User: The target is the antitoxin HicB, from an unclassified Fibrobacter; HicB proteins neutralise the toxin HicA, and this sequence may be only one domain.
Target sequence: MEYIAKINHEEDGFTVEFPDIPGCNTCGDSLEEALTMAKDALDLILEVKLEDKDPLPQSTLTEDQKNGFYAIQVNGRLALAYTIFEARRGKPAASICKKMGIAPQQYKLEDPSTGVTFATLEKFAKAIGKKLEIKFV
The starting binder is a 90-residue minibinder.
Starting sequence: SEERREKRKYIKEFLKYLKQMLELIKKAGGPVKDKLKEALKKAFKQFSSGEFWGEAAEKMEKLFDKVTKRVEDKEKKKDKKKKKKKKKKQ

A model of the two together, with the target as the first chain:
Amino acid sequence: MEYIAKINHEEDGFTVEFPDIPGCNTCGDSLEEALTMAKDALDLILEVKLEDKDPLPQSTLTEDQKNGFYAIQVNGRLALAYTIFEARRGKPAASICKKMGIAPQQYKLEDPSTGVTFATLEKFAKAIGKKLEIKFV
Amino acid sequence: SEERREKRKYIKEFLKYLKQMLELIKKAGGPVKDKLKEALKKAFKQFSSGEFWGEAAEKMEKLFDKVTKRVEDKEKKKDKKKKKKKKKKQ
């Protein structure tokens, strides 16, 4: 899961925006700092949006460093949590927990601060009637 | 320009405080956690609207200080209760 940061060199610094995520803005005194700040801002806004149960923003752009477009990768556990939330959308968590054979208090898949096992992900995929596909890119 | 440098400084400090608030929320419990979540969401809406001025950072810093002091005051009350219980047992 990645989003494109547009990083512009200004007079004495760099500005960062995410065209696909309005309001996800930051800056840096160097390109390296701007990229670090972009990562921090992206992870923060997505965690806040997940807590608010907002739709996952679409990613519509591609990296082109020559023109100031940089691919910024979302934290892996956060990306997973948000993907699980979107896959469950419109289905009560209690219904999913029942199909998974767990108590509601044990449902932590949408909490980016917790670990999750592959076996639990397989149970979740089955409970929502979907297949789990794994790719290394 | 000095104005652009000061704006960047406030944006970086504001993002730093938002990250610290998120970490505090992960550790907090009960009504304090819910209040912190609401405050973080309000501050982030100001951040998202493109208002990364010192005012937004100052508001977050004040909230962070208030929450920290409330947690410290609760810990002091717990310590006083422990000391009173020890004296009664002696």
What does the target's site look like?

Model: It is a greasy patch ringed by acids. One target helix offers M37, A41, L44, I45 and V48, flanked by E33, D40, E47, E51 and D52. Beside it lie a strand with N25, T26 and C27, and loops carrying D12 and D29. The binder's first helix covers most of this: R4, R8, K12, K19 and K26 pair with acids, while I11, L15, L18 and L22 sit on greasier ground. Its second helix adds K37, K41, F44 and F47. All of this, structures and rankings alike, comes from computer models; no experiment has tested it.

User: The first candidate is L15W/K26H/L63F. L15 rests against the target's M37 and D40, K26 forms a salt bridge with E47 and touches S113, and L63 has no steady contact. What happens?

Model: It ranks better than the starting design and becomes the incumbent. W15 now covers the target's N25, T26, M37, A41 and L44 and hydrogen-bonds to the backbone of N25. H26 keeps S113 and swaps the salt bridge for a hydrogen bond to E47; F63 still touches nothing steadily. The larger aromatic surface of W15 may help, but the edits come together, so none earns sole credit.

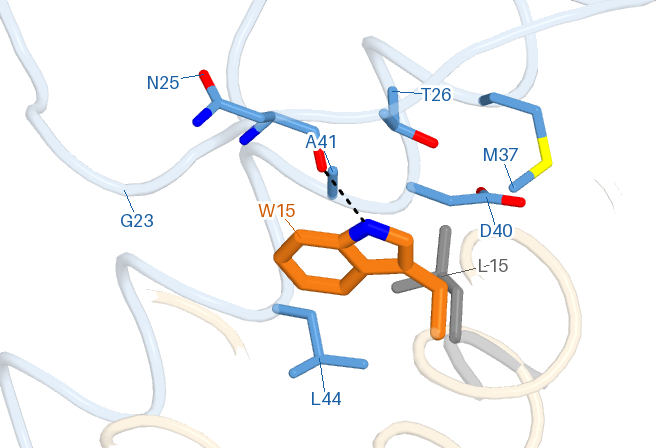
L15W, with the old side chain gray, the new one orange and target residues including N25, M37 and L44 blue. Here and below, any dashes link polar atoms that lie close in one sampled model; the text follows the consensus of the predictions, so the two can differ.

User: Take W15D/K19H/L40W. W15 has the contacts just described, K19 lies against the target's L44, and L40 against V48. Better or worse?

Model: Far worse, so the incumbent stays. The binder settles in a different pose: D15 only grazes the target's N25, H19 reaches T26 and C27, and W40 covers L44 and I45. A small, charged aspartate probably cannot replace tryptophan's greasy contacts, though the other edits may matter too.

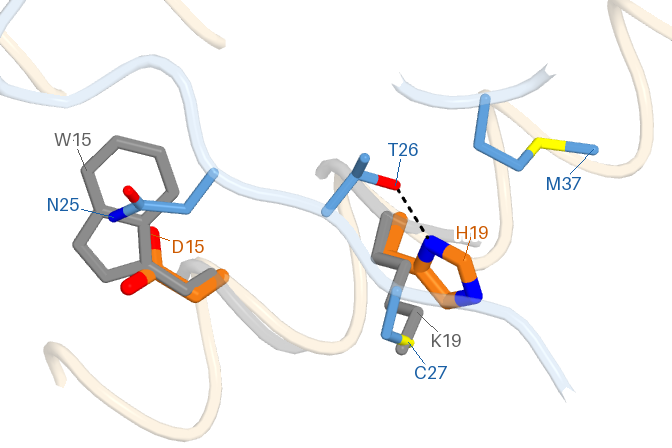
W15D and K19H near the target's N25, T26, C27 and M37, with the old binder laid onto the new pose.

User: Now R4Y/R8H/I11Q. R4 pairs with the target's E11. R8 forms salt bridges with E10, D12 and D29, hydrogen-bonds to D12's backbone and touches C27. I11 sits against T26 and C27. How does this candidate fare?

Model: It is predicted to bind worse, and the incumbent holds. Y4 leans on the target's E10, D12 and T15, H8 on T15 and C27, and the salt bridges are gone. Q11 makes only glancing contact with N25, T26 and C27. Its polar side chain likely suits that spot less than isoleucine, but three edits share the result.

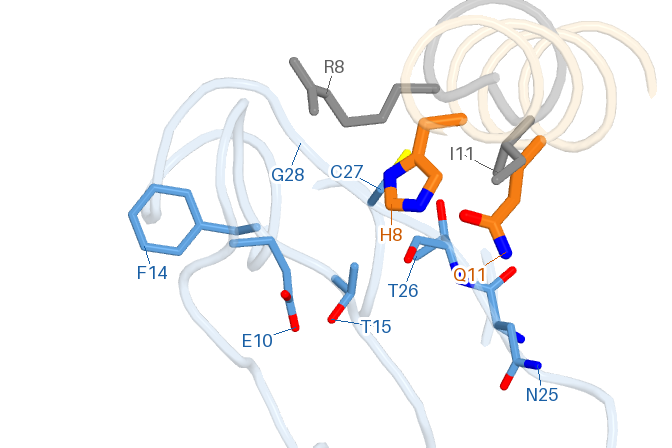
R8H and I11Q beside target residues including E10, T15, T26 and C27.

User: Next is I25K/A56Y. Neither I25 nor A56 has a steady target contact. Does the pair change anything?

Model: Yes: this candidate ranks better and replaces the incumbent. K25 forms salt bridges with the target's E47 and E51, while Y56 still touches nothing steadily. Elsewhere, W15 gains a hydrogen bond to T26, and F47 meets N25. Lysine's positive charge opposite two acids is the likeliest contributor, though A56Y is not tested separately.

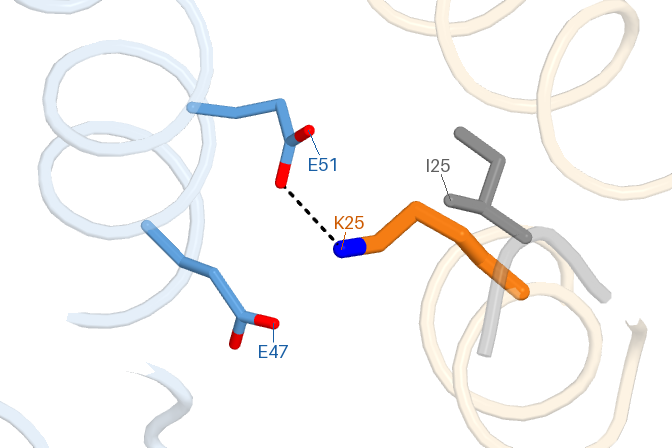
I25K facing the target's E47 and E51.

User: What about I11E/K19E? I11 lies against the target's T26 and C27, and K19 forms a salt bridge with D40.

Model: The prediction is far worse binding, and the incumbent remains. The model no longer places the binder reliably, so there are no new contacts to read. E19 would bring a negative charge towards the target's D40, and that repulsion may contribute.

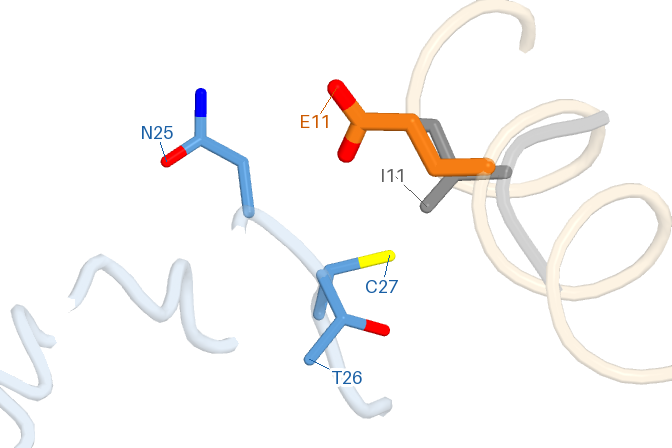
I11E near the target's N25, T26 and C27.

User: Then W15S/F44Q. W15 covers the target's N25, T26, M37, A41, L44 and I45, with hydrogen bonds to T26 and N25's backbone. F44 touches G23 and I45. Where does it land?

Model: About level with the incumbent, which stays. S15 merely brushes the target's T26 and M37, yet Q44 spreads over L44, I45 and V48. K33 gains a hydrogen bond to S113, and S48 one to G23's backbone, while K37 loses its salt bridge with E51. These gains may offset the lost aromatic surface, so W15 does not look indispensable.

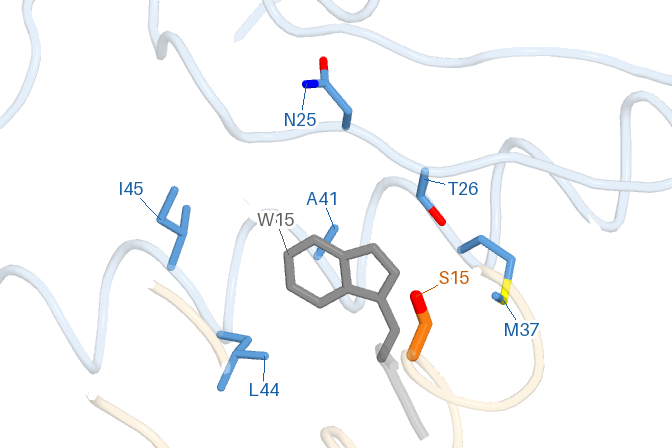
W15S beside target residues including N25, M37, A41 and L44.

User: Consider R4E/K12R/L22Y. R4 only skims the target's E10; K12 forms salt bridges with D29 and E33 and touches M37; L22 rests on L44 and E47. What is the verdict?

Model: This candidate ranks far worse, leaving the incumbent in place. E4 has no steady contact, R12 keeps the target's D29 but loses E33 and M37, and Y22 still meets L44 and E47. E4 also adds negative charge near an acidic area, which may hurt. The lost contacts alone seem too few to explain so large a drop.

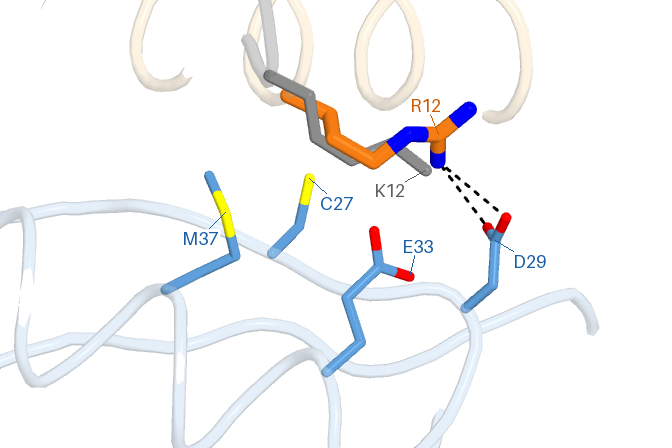
K12R near the target's C27, D29, E33 and M37.

User: S1K/I11F comes next. S1 lightly touches the target's D12, and I11 sits against T26 and C27. Which way does it go?

Model: Down, by a large margin: it is predicted to bind far worse, and the incumbent stays. K1 gains a salt bridge with the target's E11, but F11 keeps only C27, and W15 loses its hydrogen bond to T26. The bulkier ring may fit poorly at position 11, though the contacts explain the drop only in part.

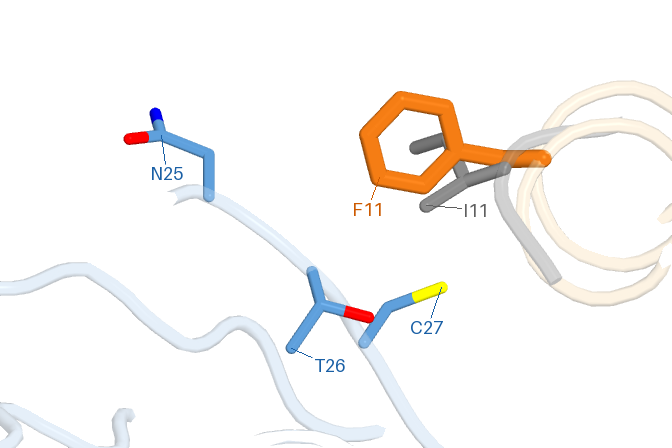
I11F near the target's N25, T26 and C27.

User: Now H26R/K41R/S49E. H26 hydrogen-bonds to the target's E47 and touches S113, K41 lies against D52, and S49 has no steady contact. Any difference?

Model: Hardly any; it ranks about the same, and the incumbent is kept. R26 forms a salt bridge with the target's E47 and keeps S113, R41 stays on D52, and E49 touches nothing steadily. Meanwhile K19 loses its salt bridge with D40, and K25 its own with E47. The charge gained at position 26 may simply be balanced by those losses.

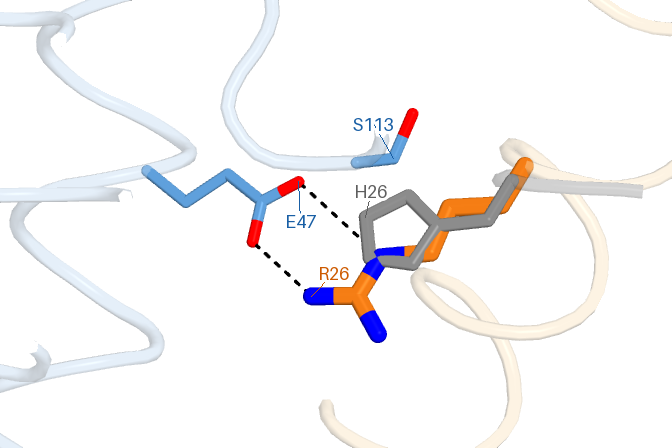
H26R beside the target's E47 and S113.

User: And R8Y/K12H/F47Q? R8 pairs with the target's E10, D12 and D29, K12 with D29 and E33, and F47 touches N25.

Model: Far worse by the predictions, so nothing is carried forward. The model gives no dependable placement, hence no new contacts. Weakening the positive charge opposite the target's acids at two positions is a plausible cause, but F47Q cannot be ruled out.

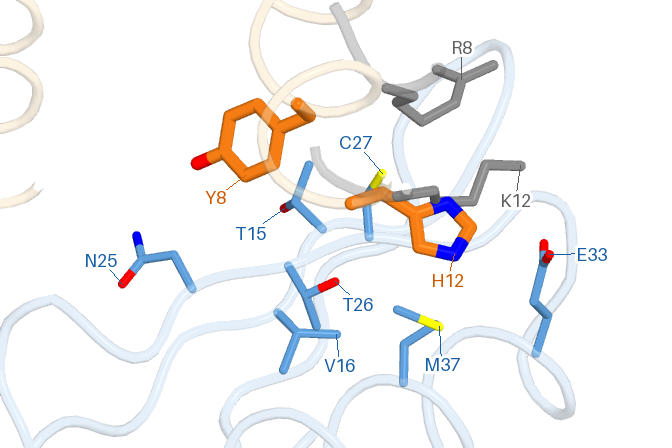
R8Y and K12H near target residues including T15, C27, E33 and M37.

User: Try R8M/W15N/K41S. R8 and W15 have their usual contacts in the incumbent, and K41 lies against the target's D52. What follows?

Model: The candidate ranks far worse, and the incumbent stands. The pose shifts: M8 lies against the target's E10, D12, G13 and T15, N15 hydrogen-bonds to T26 and C27's backbone, and S41 hydrogen-bonds to D52. K12 trades D29, E33 and M37 for D12. Uncharged methionine cannot form R8's salt bridges, which may contribute alongside the other edits.

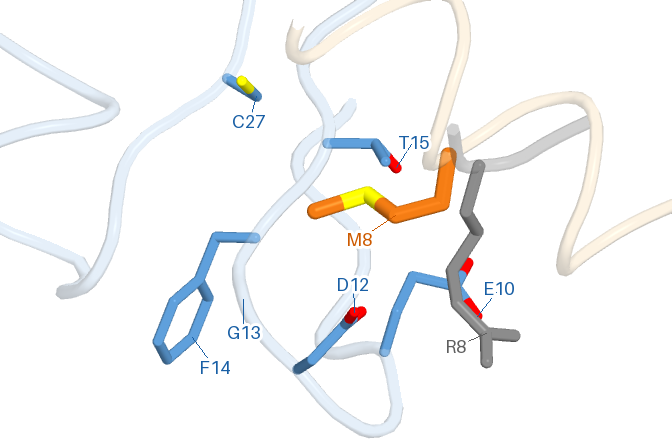
R8M near target residues including E10, D12, T15 and C27, with the old binder laid onto the new pose.

User: R8Y/W15Y/K33R also changes positions 8 and 15. K33 only skims the target's D111. How does this one compare?

Model: It comes out about equal, and the incumbent is retained. Y8 sits against the target's G13, T15 and C27. Y15 keeps W15's greasy contacts and the hydrogen bond to N25's backbone, losing only the one to T26. R33 gains a salt bridge with D111. That new charge pair may partly offset the loss of R8's, while tyrosine remains aromatic at position 15.

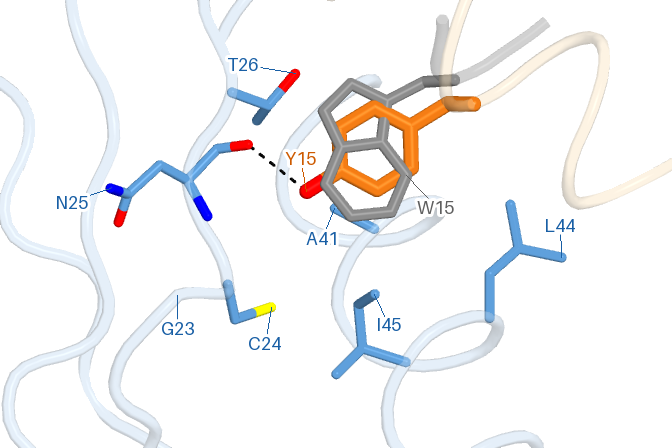
W15Y beside target residues including N25, T26, A41 and L44.

User: What of R8Q/I11W/K25Q? R8 pairs with the target's E10, D12 and D29, I11 touches T26 and C27, and K25 pairs with E47 and E51.

Model: It is predicted to bind far worse; the incumbent stays. Again the binder has no trustworthy placement. Two positive charges facing acids disappear, a likely handicap, and the bulk of W11 may add to it.

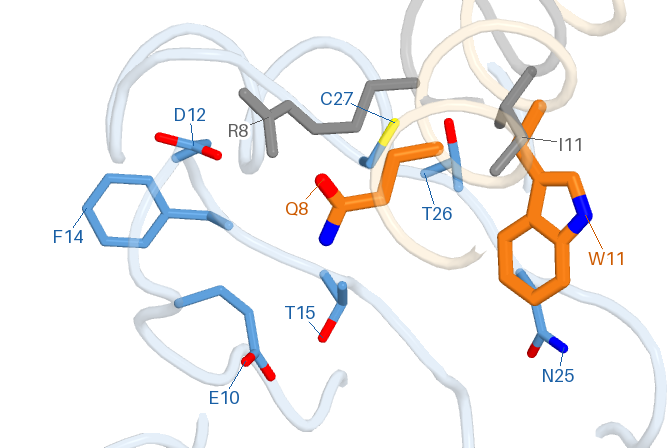
R8Q and I11W near target residues including E10, D12, T26 and C27.

User: L18W/K19E/F47L, then. L18 lies against the target's L44, K19 pairs with D40, and F47 touches N25. Better, worse or level?

Model: Far worse, with the incumbent unchanged and no reliable placement to inspect. E19 would set like charges together near the target's D40, a probable problem, but the three edits are not separated.

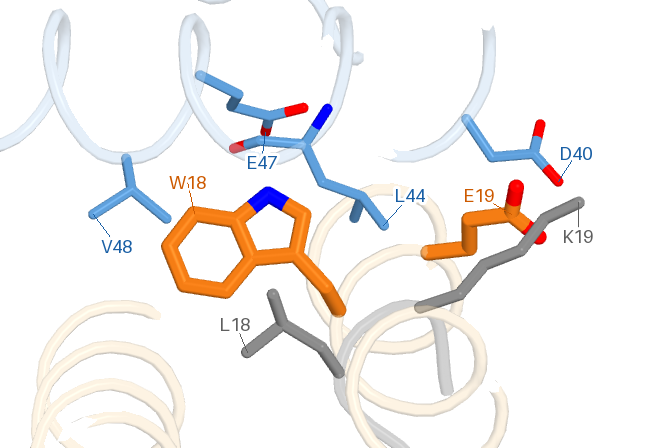
L18W and K19E near the target's D40, L44, E47 and V48, laid onto the earlier design's pose.

User: H26R returns, now as H26R/K37A. H26 hydrogen-bonds to the target's E47; K37 forms a salt bridge with E51. What changes?

Model: Very little in rank: the candidate is roughly equal, and the incumbent stays. R26 forms its salt bridge with the target's E47 and keeps S113, while A37 touches nothing steadily. K19 and K25 again lose their salt bridges with D40 and E47. R26's charge may compensate for some of what is lost.

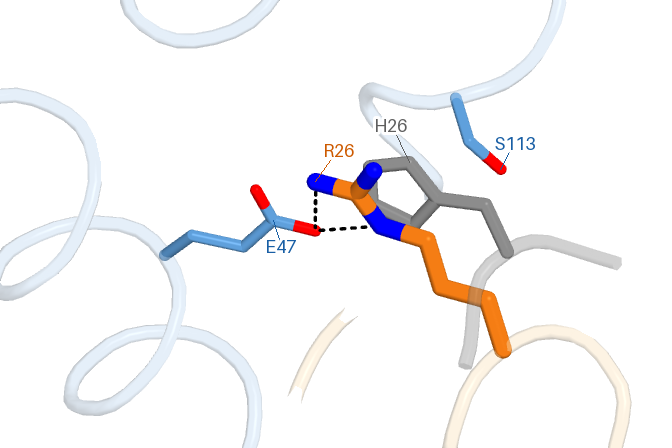
H26R, from the candidate with K37A, beside the target's E47 and S113.

User: How about L22G/K25Y? L22 rests on the target's L44 and E47, and K25 pairs with E47 and E51.

Model: This ranks far worse, and the incumbent remains. G22 scarcely meets the target's L44, and Y25 hydrogen-bonds to E51 but loses E47. Glycine has no side chain to cover L44, which probably matters, as may the lost lysine charge.

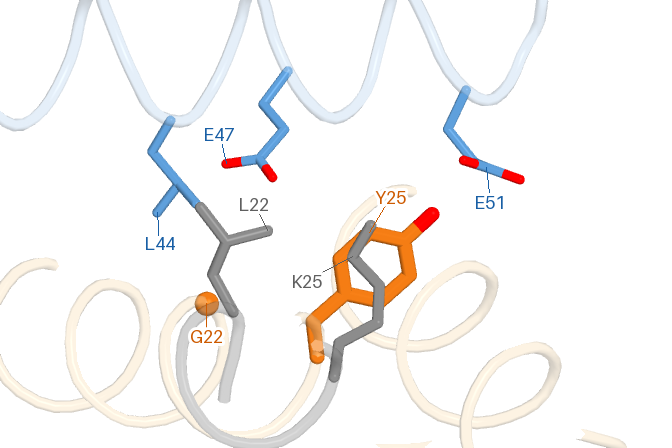
L22G and K25Y near the target's L44, E47 and E51.

User: Now I11M/F44Y/F47L. I11 touches the target's T26 and C27, F44 touches G23 and I45, and F47 touches N25. Does it hold up?

Model: It ranks better and becomes the new incumbent. M11 keeps the target's T26 and C27. Y44 covers I45, V48 and K49 and hydrogen-bonds to K49, while L47 moves to G23. Tyrosine can add a polar contact while staying aromatic, a likely benefit, though the three edits share the credit.

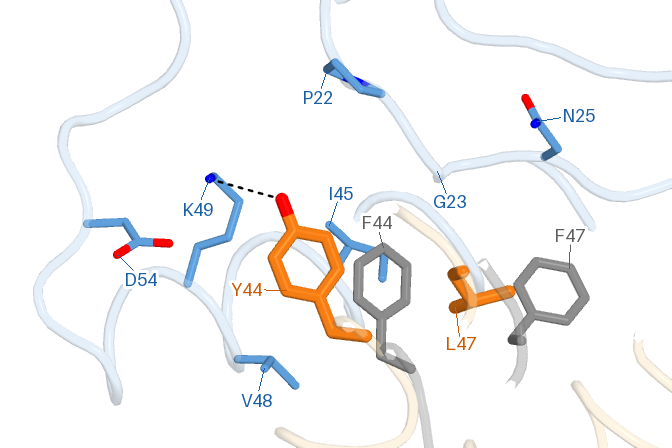
F44Y and F47L beside target residues including G23, I45, V48 and K49.

User: Next, L18V/K69R/R70Q. L18 lies against the target's L44; K69 and R70 have no steady contact. What is the result?

Model: The candidate is predicted to bind worse, so the incumbent stays. V18 still touches the target's L44, and R69 and Q70 reach nothing steadily. W15 gains L44 but loses N25. Valine's smaller side chain may cover less, but the contacts do not clearly explain the result.

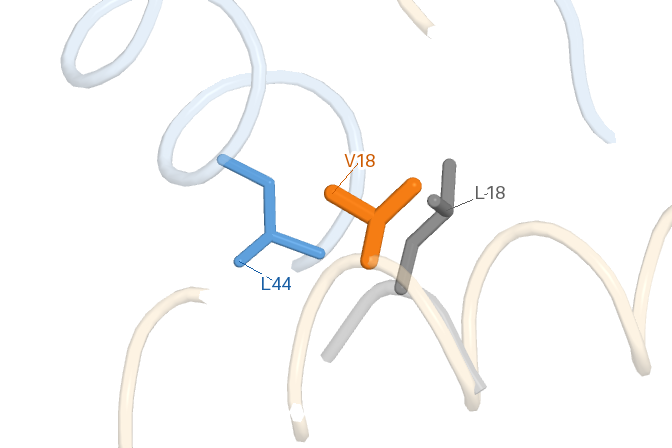
L18V beside the target's L44.

User: Which design stands at the end, and what does it teach?

Model: The best is the I11M/F44Y/F47L candidate, which also carries L15W, I25K, K26H, A56Y and L63F. It ranks far better than the starting design, and its interface is predicted confidently.
Final sequence: SEERREKRKYMKEFWKYLKQMLELKHKAGGPVKDKLKEALKKAYKQLSSGEFWGEYAEKMEKFFDKVTKRVEDKEKKKDKKKKKKKKKKQ

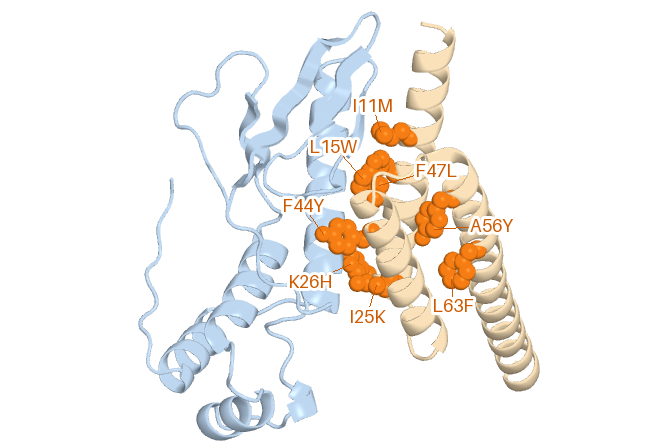
The whole final complex, with the target pale blue, the binder pale orange and the side chains that differ from the start as orange spheres.

User: So what does this target want from a binder?

Model: The predictions favor a first helix that lays greasy side chains on the target's central patch and positive ones on its acidic rim.

On the greasy side, leucine at 18 and 22 covers the target's L44; every replacement tried there sits in a worse candidate. Position 11 favors isoleucine or methionine against T26 and C27, while glutamate, glutamine, phenylalanine and tryptophan all appear in losing sets. Position 15 favors an aromatic, though serine is tolerated once. On the second helix, tyrosine at 44 suits I45, V48 and K49.

For charge, the best design keeps R8 near D12 and D29, K12 near D29 and E33, K19 by D40, and K25 by E47 and E51. Tyrosine at 8 survives in one combination and fails in another. Position 26 accepts histidine or arginine beside E47, and K37 looks dispensable when arginine is at 26.

What to avoid is negative charge facing the acidic rim, and bulk at position 11. Most edits were tried in groups, so these are leanings to test one at a time, not rules.